Designing a minibinder for an EthD family reductase

The target is an EthD family reductase from Gammaproteobacteria.

Target sequence: MKKLLVLYPRPVDEDGFLTYYREVHLPKALELPGLLSASYSVTNDEGAPFFVYFEAAFRNGPALERAMSSDVGIFLAGDIGNFSPKGAVTVVSDTDILKPLVVTPERLSAGDDNEL

Starting binder sequence: DEEKRFFRRLFRLFFRLQERARRRGSKKRYVLRYRGKEDGKNVFDLQTNEDGFLSRDEIYELARRLR

All structures and outcomes described here are computed predictions, and none has been checked by experiment.

1. Is the binder predicted to hold the target more strongly with F14->I in its first helix? Result: No, it is predicted to bind more weakly. An aromatic ring gives way to a beta-branched side chain, which generally suits a helix less well. Neither version can be placed reliably on the target, so no contact explains the loss. The starting design remains the running best.

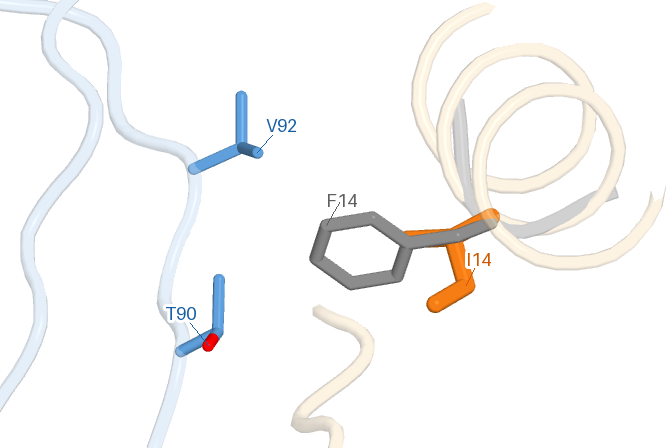
Binder mutation F14->I with target T90 and V92, showing the old side chain in gray, the new one in orange and target residues in blue. Here and below, any dashes link polar atoms that lie close in one sampled model; a bond that most other predictions lack is treated as absent in the text.

2. Take R12->Q in the binder's first helix with F44->Y in its second strand: better binder, worse binder, or equivalent? Result: About equivalent, by prediction. One mutation removes a positive charge and the other adds a hydroxyl to a ring. With the binding geometry still unresolved, we learn little about either position, and neither mutation is kept.

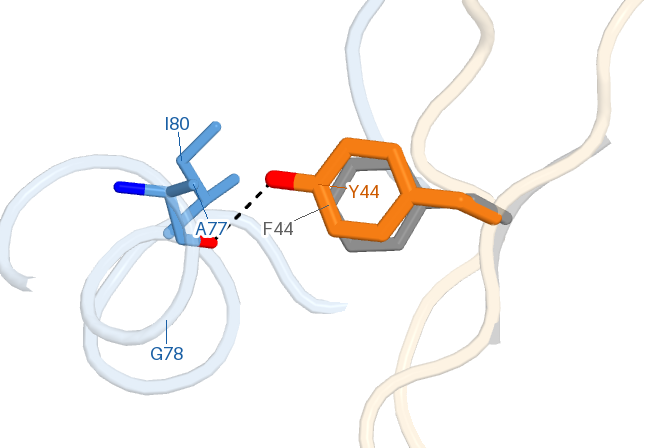
Binder mutation F44->Y with target A77, G78 and I80.

3. Do R9->M in the binder's first helix and R33->V and K37->R in its first strand strengthen its hold? Result: Yes, predicted binding strengthens, and this becomes the running best. A well-defined complex now emerges. Binder R37 lies against target G81 and hydrogen-bonds to target N82 and the backbone of G78. Binder V33 only grazes target A88, and binder M9 makes no lasting contact. Arginine's broad, donor-rich tip plausibly suits this end of a target helix, but the mutations arrive together and share the credit.

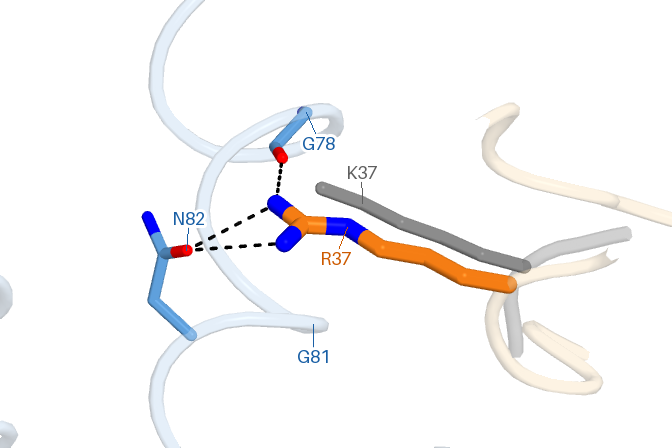
Binder mutation K37->R with target G78, G81 and N82.

4. Would you expect F15->Q, in the first helix, to help the binder engage the target? Result: No, it is expected to hinder engagement, and it is set aside. In the running best, F15 rests against target L64, E65, M68 and V92, a mostly hydrophobic patch. With polar glutamine there, the binder no longer has a clear placement, which suggests that the ring helps seat this version of the design.

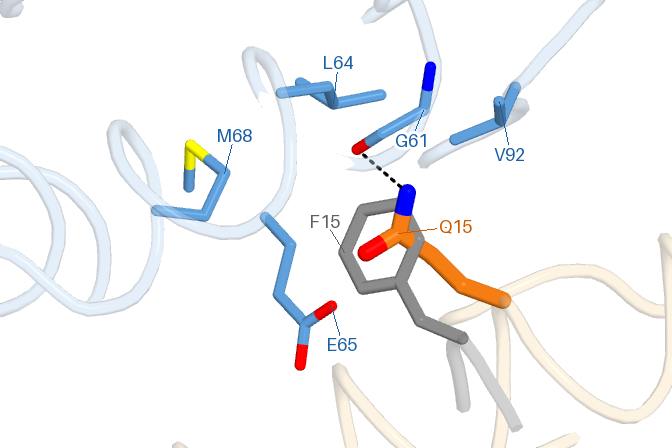
Binder mutation F15->Q with target G61, L64, E65, M68 and V92.

5. How does a binder with F15->W and R16->A in the first helix and L32->K in the first strand compare with the running best? Result: It is predicted to bind far more weakly and is discarded. Its placement becomes uncertain. Tryptophan may be too bulky where F15 meets target L64 and M68. Binder L32 shares a backbone hydrogen bond with target T90, and although lysine could keep that bond, its charge may be unwelcome there. Binder R16 has no stable contact at this stage. The separate effects cannot be untangled.

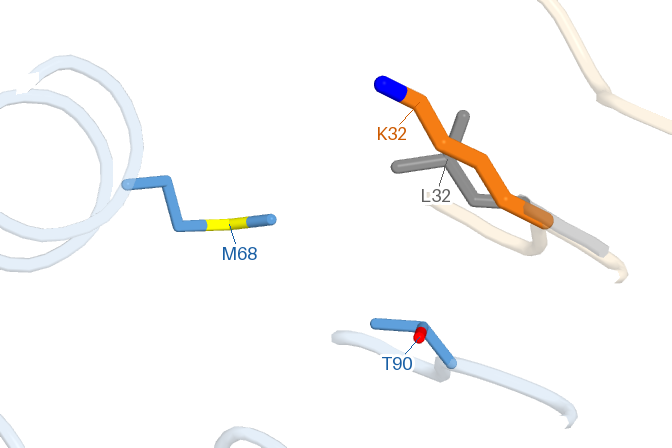
Binder mutation L32->K with target M68 and T90.

6. Suppose F15->P enters the binder's first helix and G36->L its first strand. Is binding predicted to drop? Result: Yes, steeply, so the running best stands. No dependable complex is modelled. Proline removes the ring from the target's hydrophobic patch and lacks the backbone NH that a helix relies on. Binder G36 just brushes target P85 and G87, where leucine may not have room. Either could be responsible.

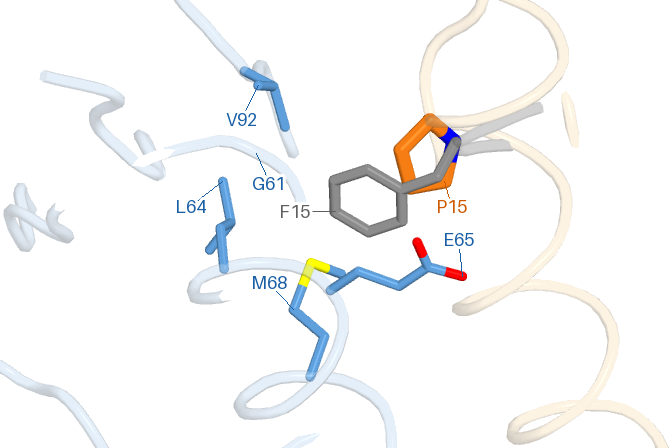
Binder mutation F15->P, overlaid on the earlier design's pose, with target G61, L64, E65, M68 and V92.

7. Is a binder with F11->I and F15->D in the first helix and R37->L in the first strand predicted to bind more strongly? Result: No, the prediction is much weaker binding, and nothing is kept. The variant has no settled position on the target. It gives up the F11 ring that meets target M68, I74 and A77, and puts a negative charge where F15 meets target E65. Leucine also cannot reproduce the hydrogen bonds from binder R37 to target G78 and N82. Each is a plausible cost.

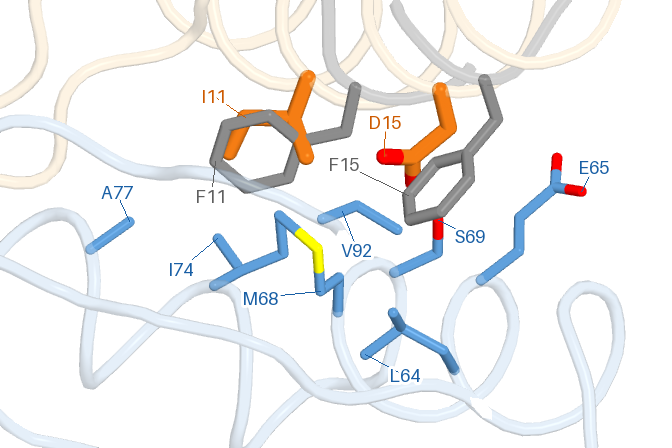
Binder mutations F11->I and F15->D, overlaid on the earlier design's pose, with target L64, E65, M68, S69, I74, A77 and V92.

8. Consider F15->Q in the binder's first helix with T48->S in its second strand: better, worse, or equivalent? Result: Better in predicted binding, and both are carried forward. Binder Q15 hydrogen-bonds to the backbone of target G61 and leans on E65. Its neighbors rearrange: binder F11 leaves target I74 and A77 and gains L4, binder F7 gains target M68, and binder R8 gains target S69, while binder Y34 loses its packing against target A88. Since F15->Q alone hurts the same design in trial 4, T48->S evidently makes the difference in this pairing. Position 48 has no persistent target contact, so it may act through the binder's own fold.

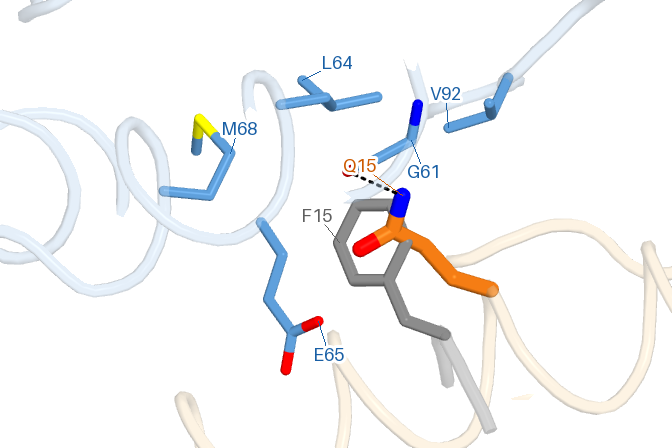
Binder mutation F15->Q alongside target G61, L64, E65, M68 and V92.

9. Does F7->I, in the first helix, tighten the binder's grip? Result: No, predicted binding gets far weaker, and F7 stays. Its ring covers target M68, I74 and A77, whereas the isoleucine variant cannot be positioned with confidence. As this mutation comes alone, we can infer that hydrophobicity is not enough here. The ring's reach and flat face probably matter, and beta-branching may add a cost in the helix.

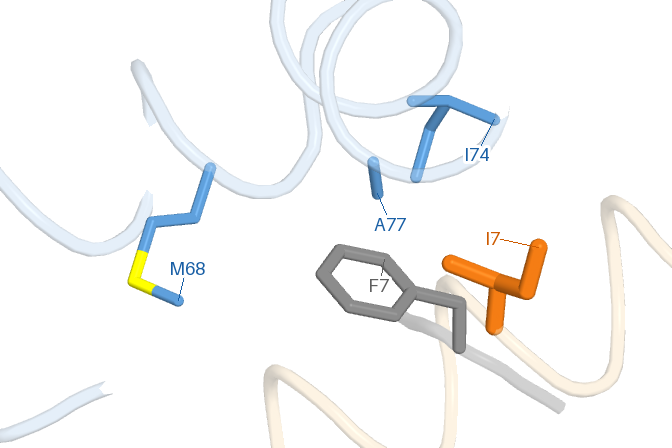
Binder mutation F7->I with target M68, I74 and A77.

10. Should K4->A and E19->L in the first helix, with N42->E in the second strand, help the binder engage? Result: No, they are predicted to hinder it severely and are dropped. Beforehand, binder K4 lies against target I74, binder E19 skims target K2, and binder N42 sits against target G78. Afterward, the arrangement is unresolved. Alanine lacks lysine's long carbon chain, and glutamate may fit poorly beside the target's backbone oxygens, but no single cause is isolated.

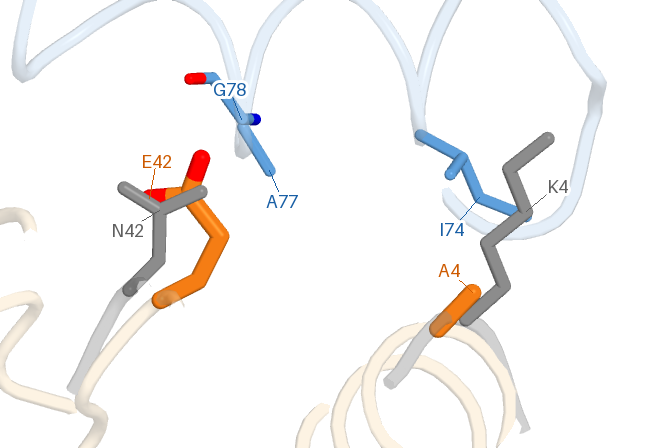
Binder mutations N42->E and K4->A, overlaid on the earlier design's pose, with target I74, A77 and G78.

11. How does S55->T, in a binder loop, compare with the running best? Result: It is predicted to bind more tightly and is adopted. Neither serine nor threonine keeps in contact with the target, although binder Y34 regains its packing against target A88. The extra methyl group might steady the binder's fold, but the contacts offer no direct explanation.

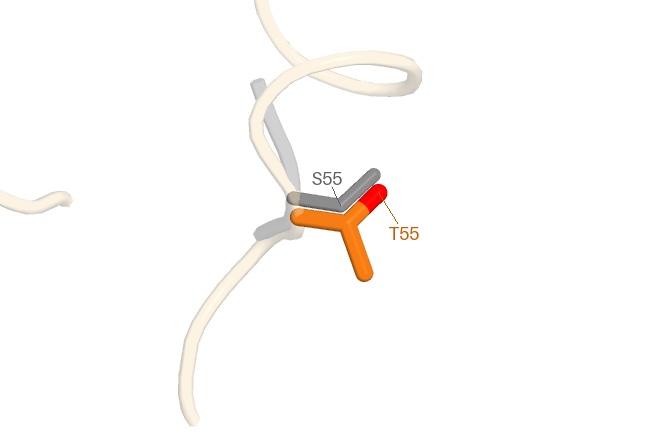
Binder mutation S55->T, with no target residue near enough to draw.

12. Assume F44->Y is introduced alone in the binder's second strand. Is binding predicted to drop? Result: Yes, by a large margin, so F44 is retained. Both rings contact target A77, and tyrosine even adds a hydrogen bond to its backbone, while binder Y34 loses its packing against target A88. Perhaps the new bond does not repay the cost of accommodating a hydroxyl and stripping it of water. The same mutation may pass unnoticed in trial 2 because that design has no well-defined interface to disturb.

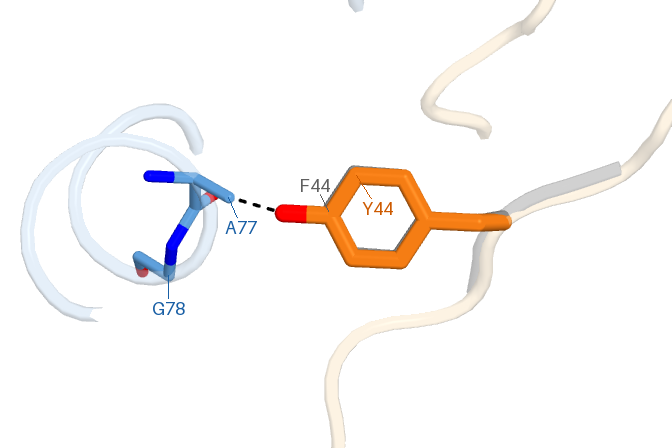
Binder mutation F44->Y with target A77 and G78.

13. Are F7->I and F11->I together, in the binder's first helix, predicted to give stronger binding? Result: No, modelled binding is far weaker, and the pair is rejected. In the running best, F7 meets target M68, I74 and A77, and F11 meets target L4, L64 and M68. Without these rings, no reliable placement remains. F7->I is already very costly alone, so we cannot tell what F11->I adds.

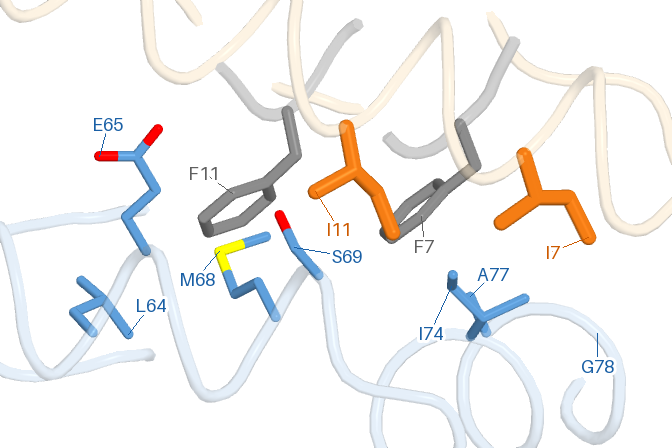
Binder mutations F11->I and F7->I with target L64, E65, M68, S69, I74, A77 and G78.

14. Weigh Y34->D with R37->Y, both in the binder's first strand: better, worse, or equivalent? Result: Far worse in predicted binding, leaving the running best unchanged. Binder Y34 nestles against target I80, G81, G87 and A88, hydrogen-bonds to the G81 backbone, and pairs its own backbone with that of A88. Small, charged aspartate is unlikely to fill that space, and tyrosine at 37 probably cannot match arginine's bonds to target G78 and N82. With both changed, the complex loses its definition.

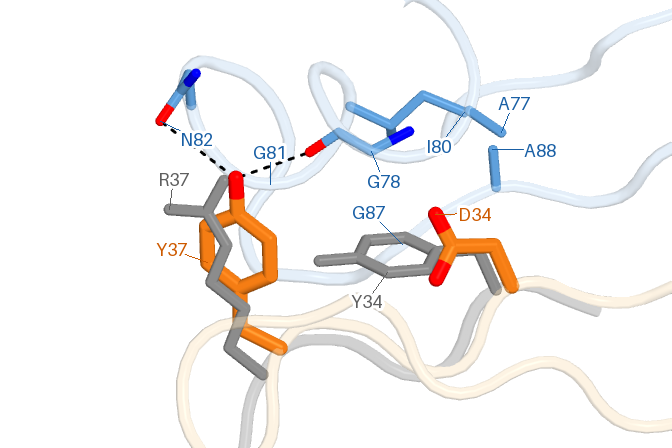
Binder mutations Y34->D and R37->Y with target A77, G78, I80, G81, N82, G87 and A88.

15. Does F14->L, in the first helix, strengthen the binder's hold? Result: Yes, predicted binding improves, and L14 joins the running best. Phenylalanine presses on target T90, V91 and V92, whereas leucine only brushes T90 and V92. Binder F11 now reaches target V92, and binder Q15 shifts its packing from target E65 to G61, though binder Y34 stops packing against target A88. A smaller side chain may let the helix settle more comfortably. Isoleucine hurts in trial 1, so shape or the surrounding sequence probably matters as well as size.

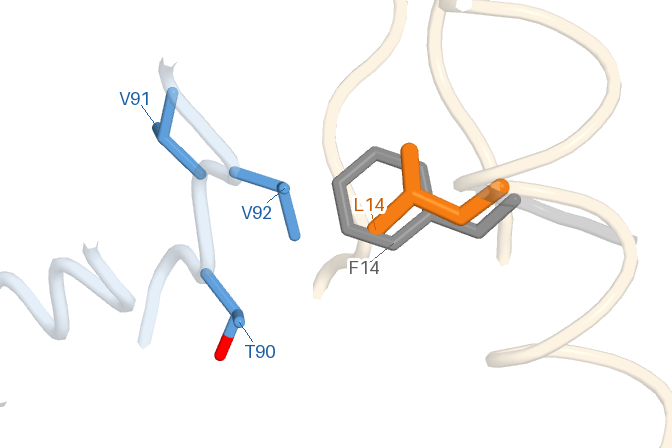
Binder mutation F14->L with target T90, V91 and V92.

16. Would you expect E61->R and R65->E in the binder's second helix, with R67->Q at its tail, to help engagement? Result: Yes, they are predicted to help, and all three are kept. None of these positions touches the target consistently, before or after, so contacts do not explain the gain. The binder becomes less positive overall, which might benefit its fold or its long-range electrostatics.

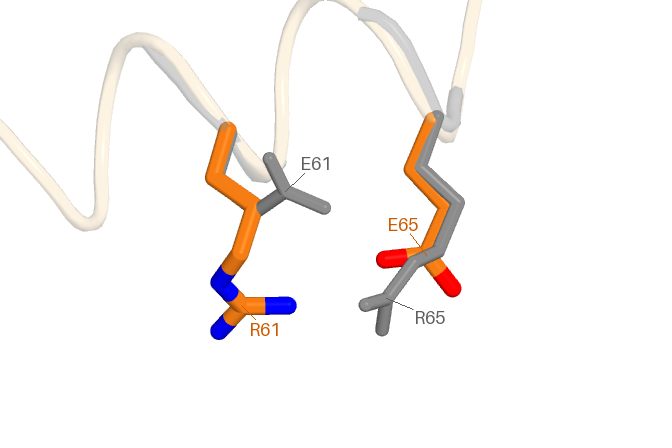
Binder mutations E61->R and R65->E, with no target residue close enough to show.

17. How does a binder with R8->L and R16->K in the first helix and V33->F in the first strand compare with the running best? Result: Its computed binding is much weaker, and it is not adopted. Binder L8 still touches target S69 and I74 but lacks arginine's hydrogen bond to the S69 backbone. Binder K16 does not keep the salt bridge that R16 now makes with target E65, and binder Q15 loses its bond to target G61. Binder F33 gains packing against target V89, apparently too little to offset the lost polar interactions.

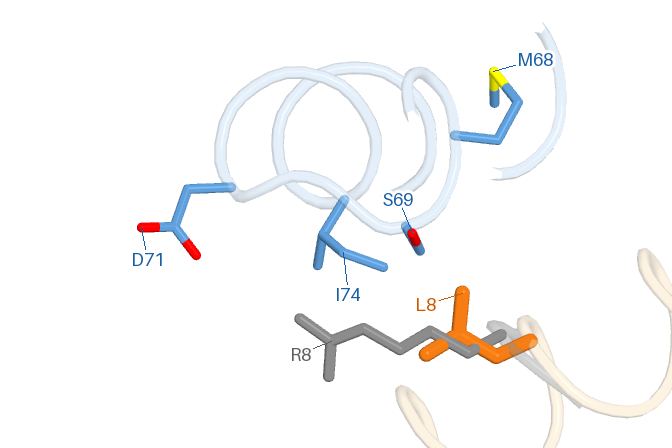
Binder mutation R8->L with target M68, S69, D71 and I74.

18. Suppose the binder's first strand receives Y34->F, R37->K and E38->R. Is binding predicted to drop? Result: Yes, sharply, and the running best holds. Binder F34 keeps the backbone pairing with target A88 but loses the bond to G81 and lies against A77 and T90 instead. Binder K37 touches target G78 without arginine's hydrogen bonds, and position 38 remains unengaged. The whole binder shifts: its E3 meets target I74, its K4 forms a salt bridge with target D71, and its F7 meets target S69, while its R8 lets go of target S69 and I74. Seemingly conservative swaps may thus remove the very groups that align the binder.

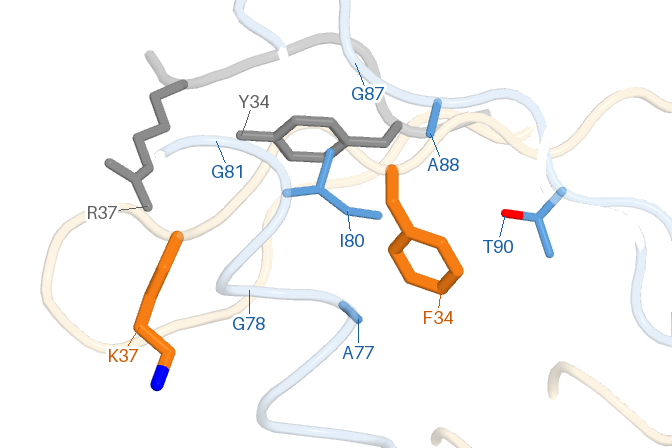
Binder mutations Y34->F and R37->K with target A77, G78, I80, G81, G87, A88 and T90.

19. Is a binder with R8->V, F11->V and R22->N, all in the first helix, predicted to bind more strongly? Result: No, it is predicted to bind far more weakly and is rejected. Binder V8 stays against target S69 and I74 but loses the hydrogen bond to S69. Where binder F11 spans target L4, L64, M68 and V92, valine reaches only M68. Binder N22 scarcely reaches target D94, arginine's salt-bridge partner, and binder Q18 loses its bond to the backbone of target V92. Shortened side chains probably loosen the helix along its length, though their individual shares are unknown.

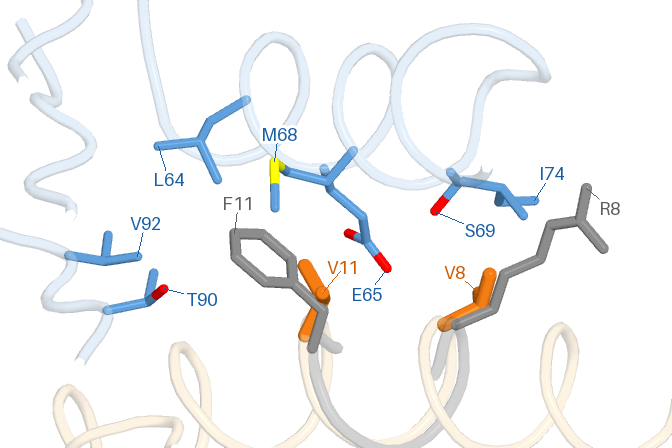
Binder mutations F11->V and R8->V with target L64, E65, M68, S69, I74, T90 and V92.

The best design overall comes from trial 16. It carries R9->M, F14->L, F15->Q, R33->V, K37->R, T48->S, S55->T, E61->R, R65->E and R67->Q. Its interface is modelled with confidence, and it is predicted to bind far better than the starting design.

Final binder sequence: DEEKRFFRMLFRLLQRLQERARRRGSKKRYVLVYRGREDGKNVFDLQSNEDGFLTRDEIYRLARELQ

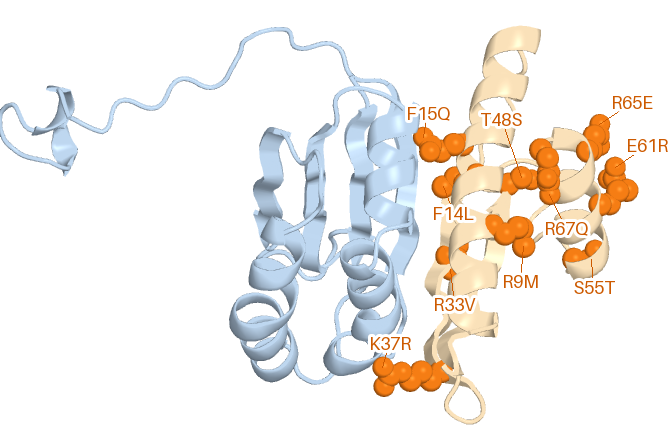
The whole final complex, with the target in pale blue, the binder in pale orange and side chains that differ from the start as orange spheres.

What, then, does this target want from a binder? The predictions favor a helix with aromatic rings at binder positions 7 and 11, covering the hydrophobic surface around target M68. Beside them, they favor leucine at 14 against target V92, and glutamine at 15 toward target G61 when the binder also has S48. Long side chains line this core: binder K4 lies on target I74, binder R8 and Q18 bond to the target backbone at S69 and V92, binder R12 and R16 form salt bridges with target E65, and binder R22 pairs with target D94.

In the binder's sheet, the predictions favor backbone pairing of L32 and Y34 with target T90 and A88, alongside binder V31 resting on target V89 and V91. The target stretch from A77 to N82 appears best served by hydrogen-bond donors on the binder, namely tyrosine at 34, arginine at 37 and asparagine at 42, with a plain phenylalanine at 44.

The predictions most clearly discourage isoleucine at binder position 7 and, once the interface has formed, tyrosine at 44. Combined mutations also argue against shrinking binder F11, putting proline in the contact helix, or replacing binder Y34 and the interface arginines, even with close relatives. Positions away from the interface are worth exploring too, since predicted binding can improve where the mutated residues make no lasting contact with the target.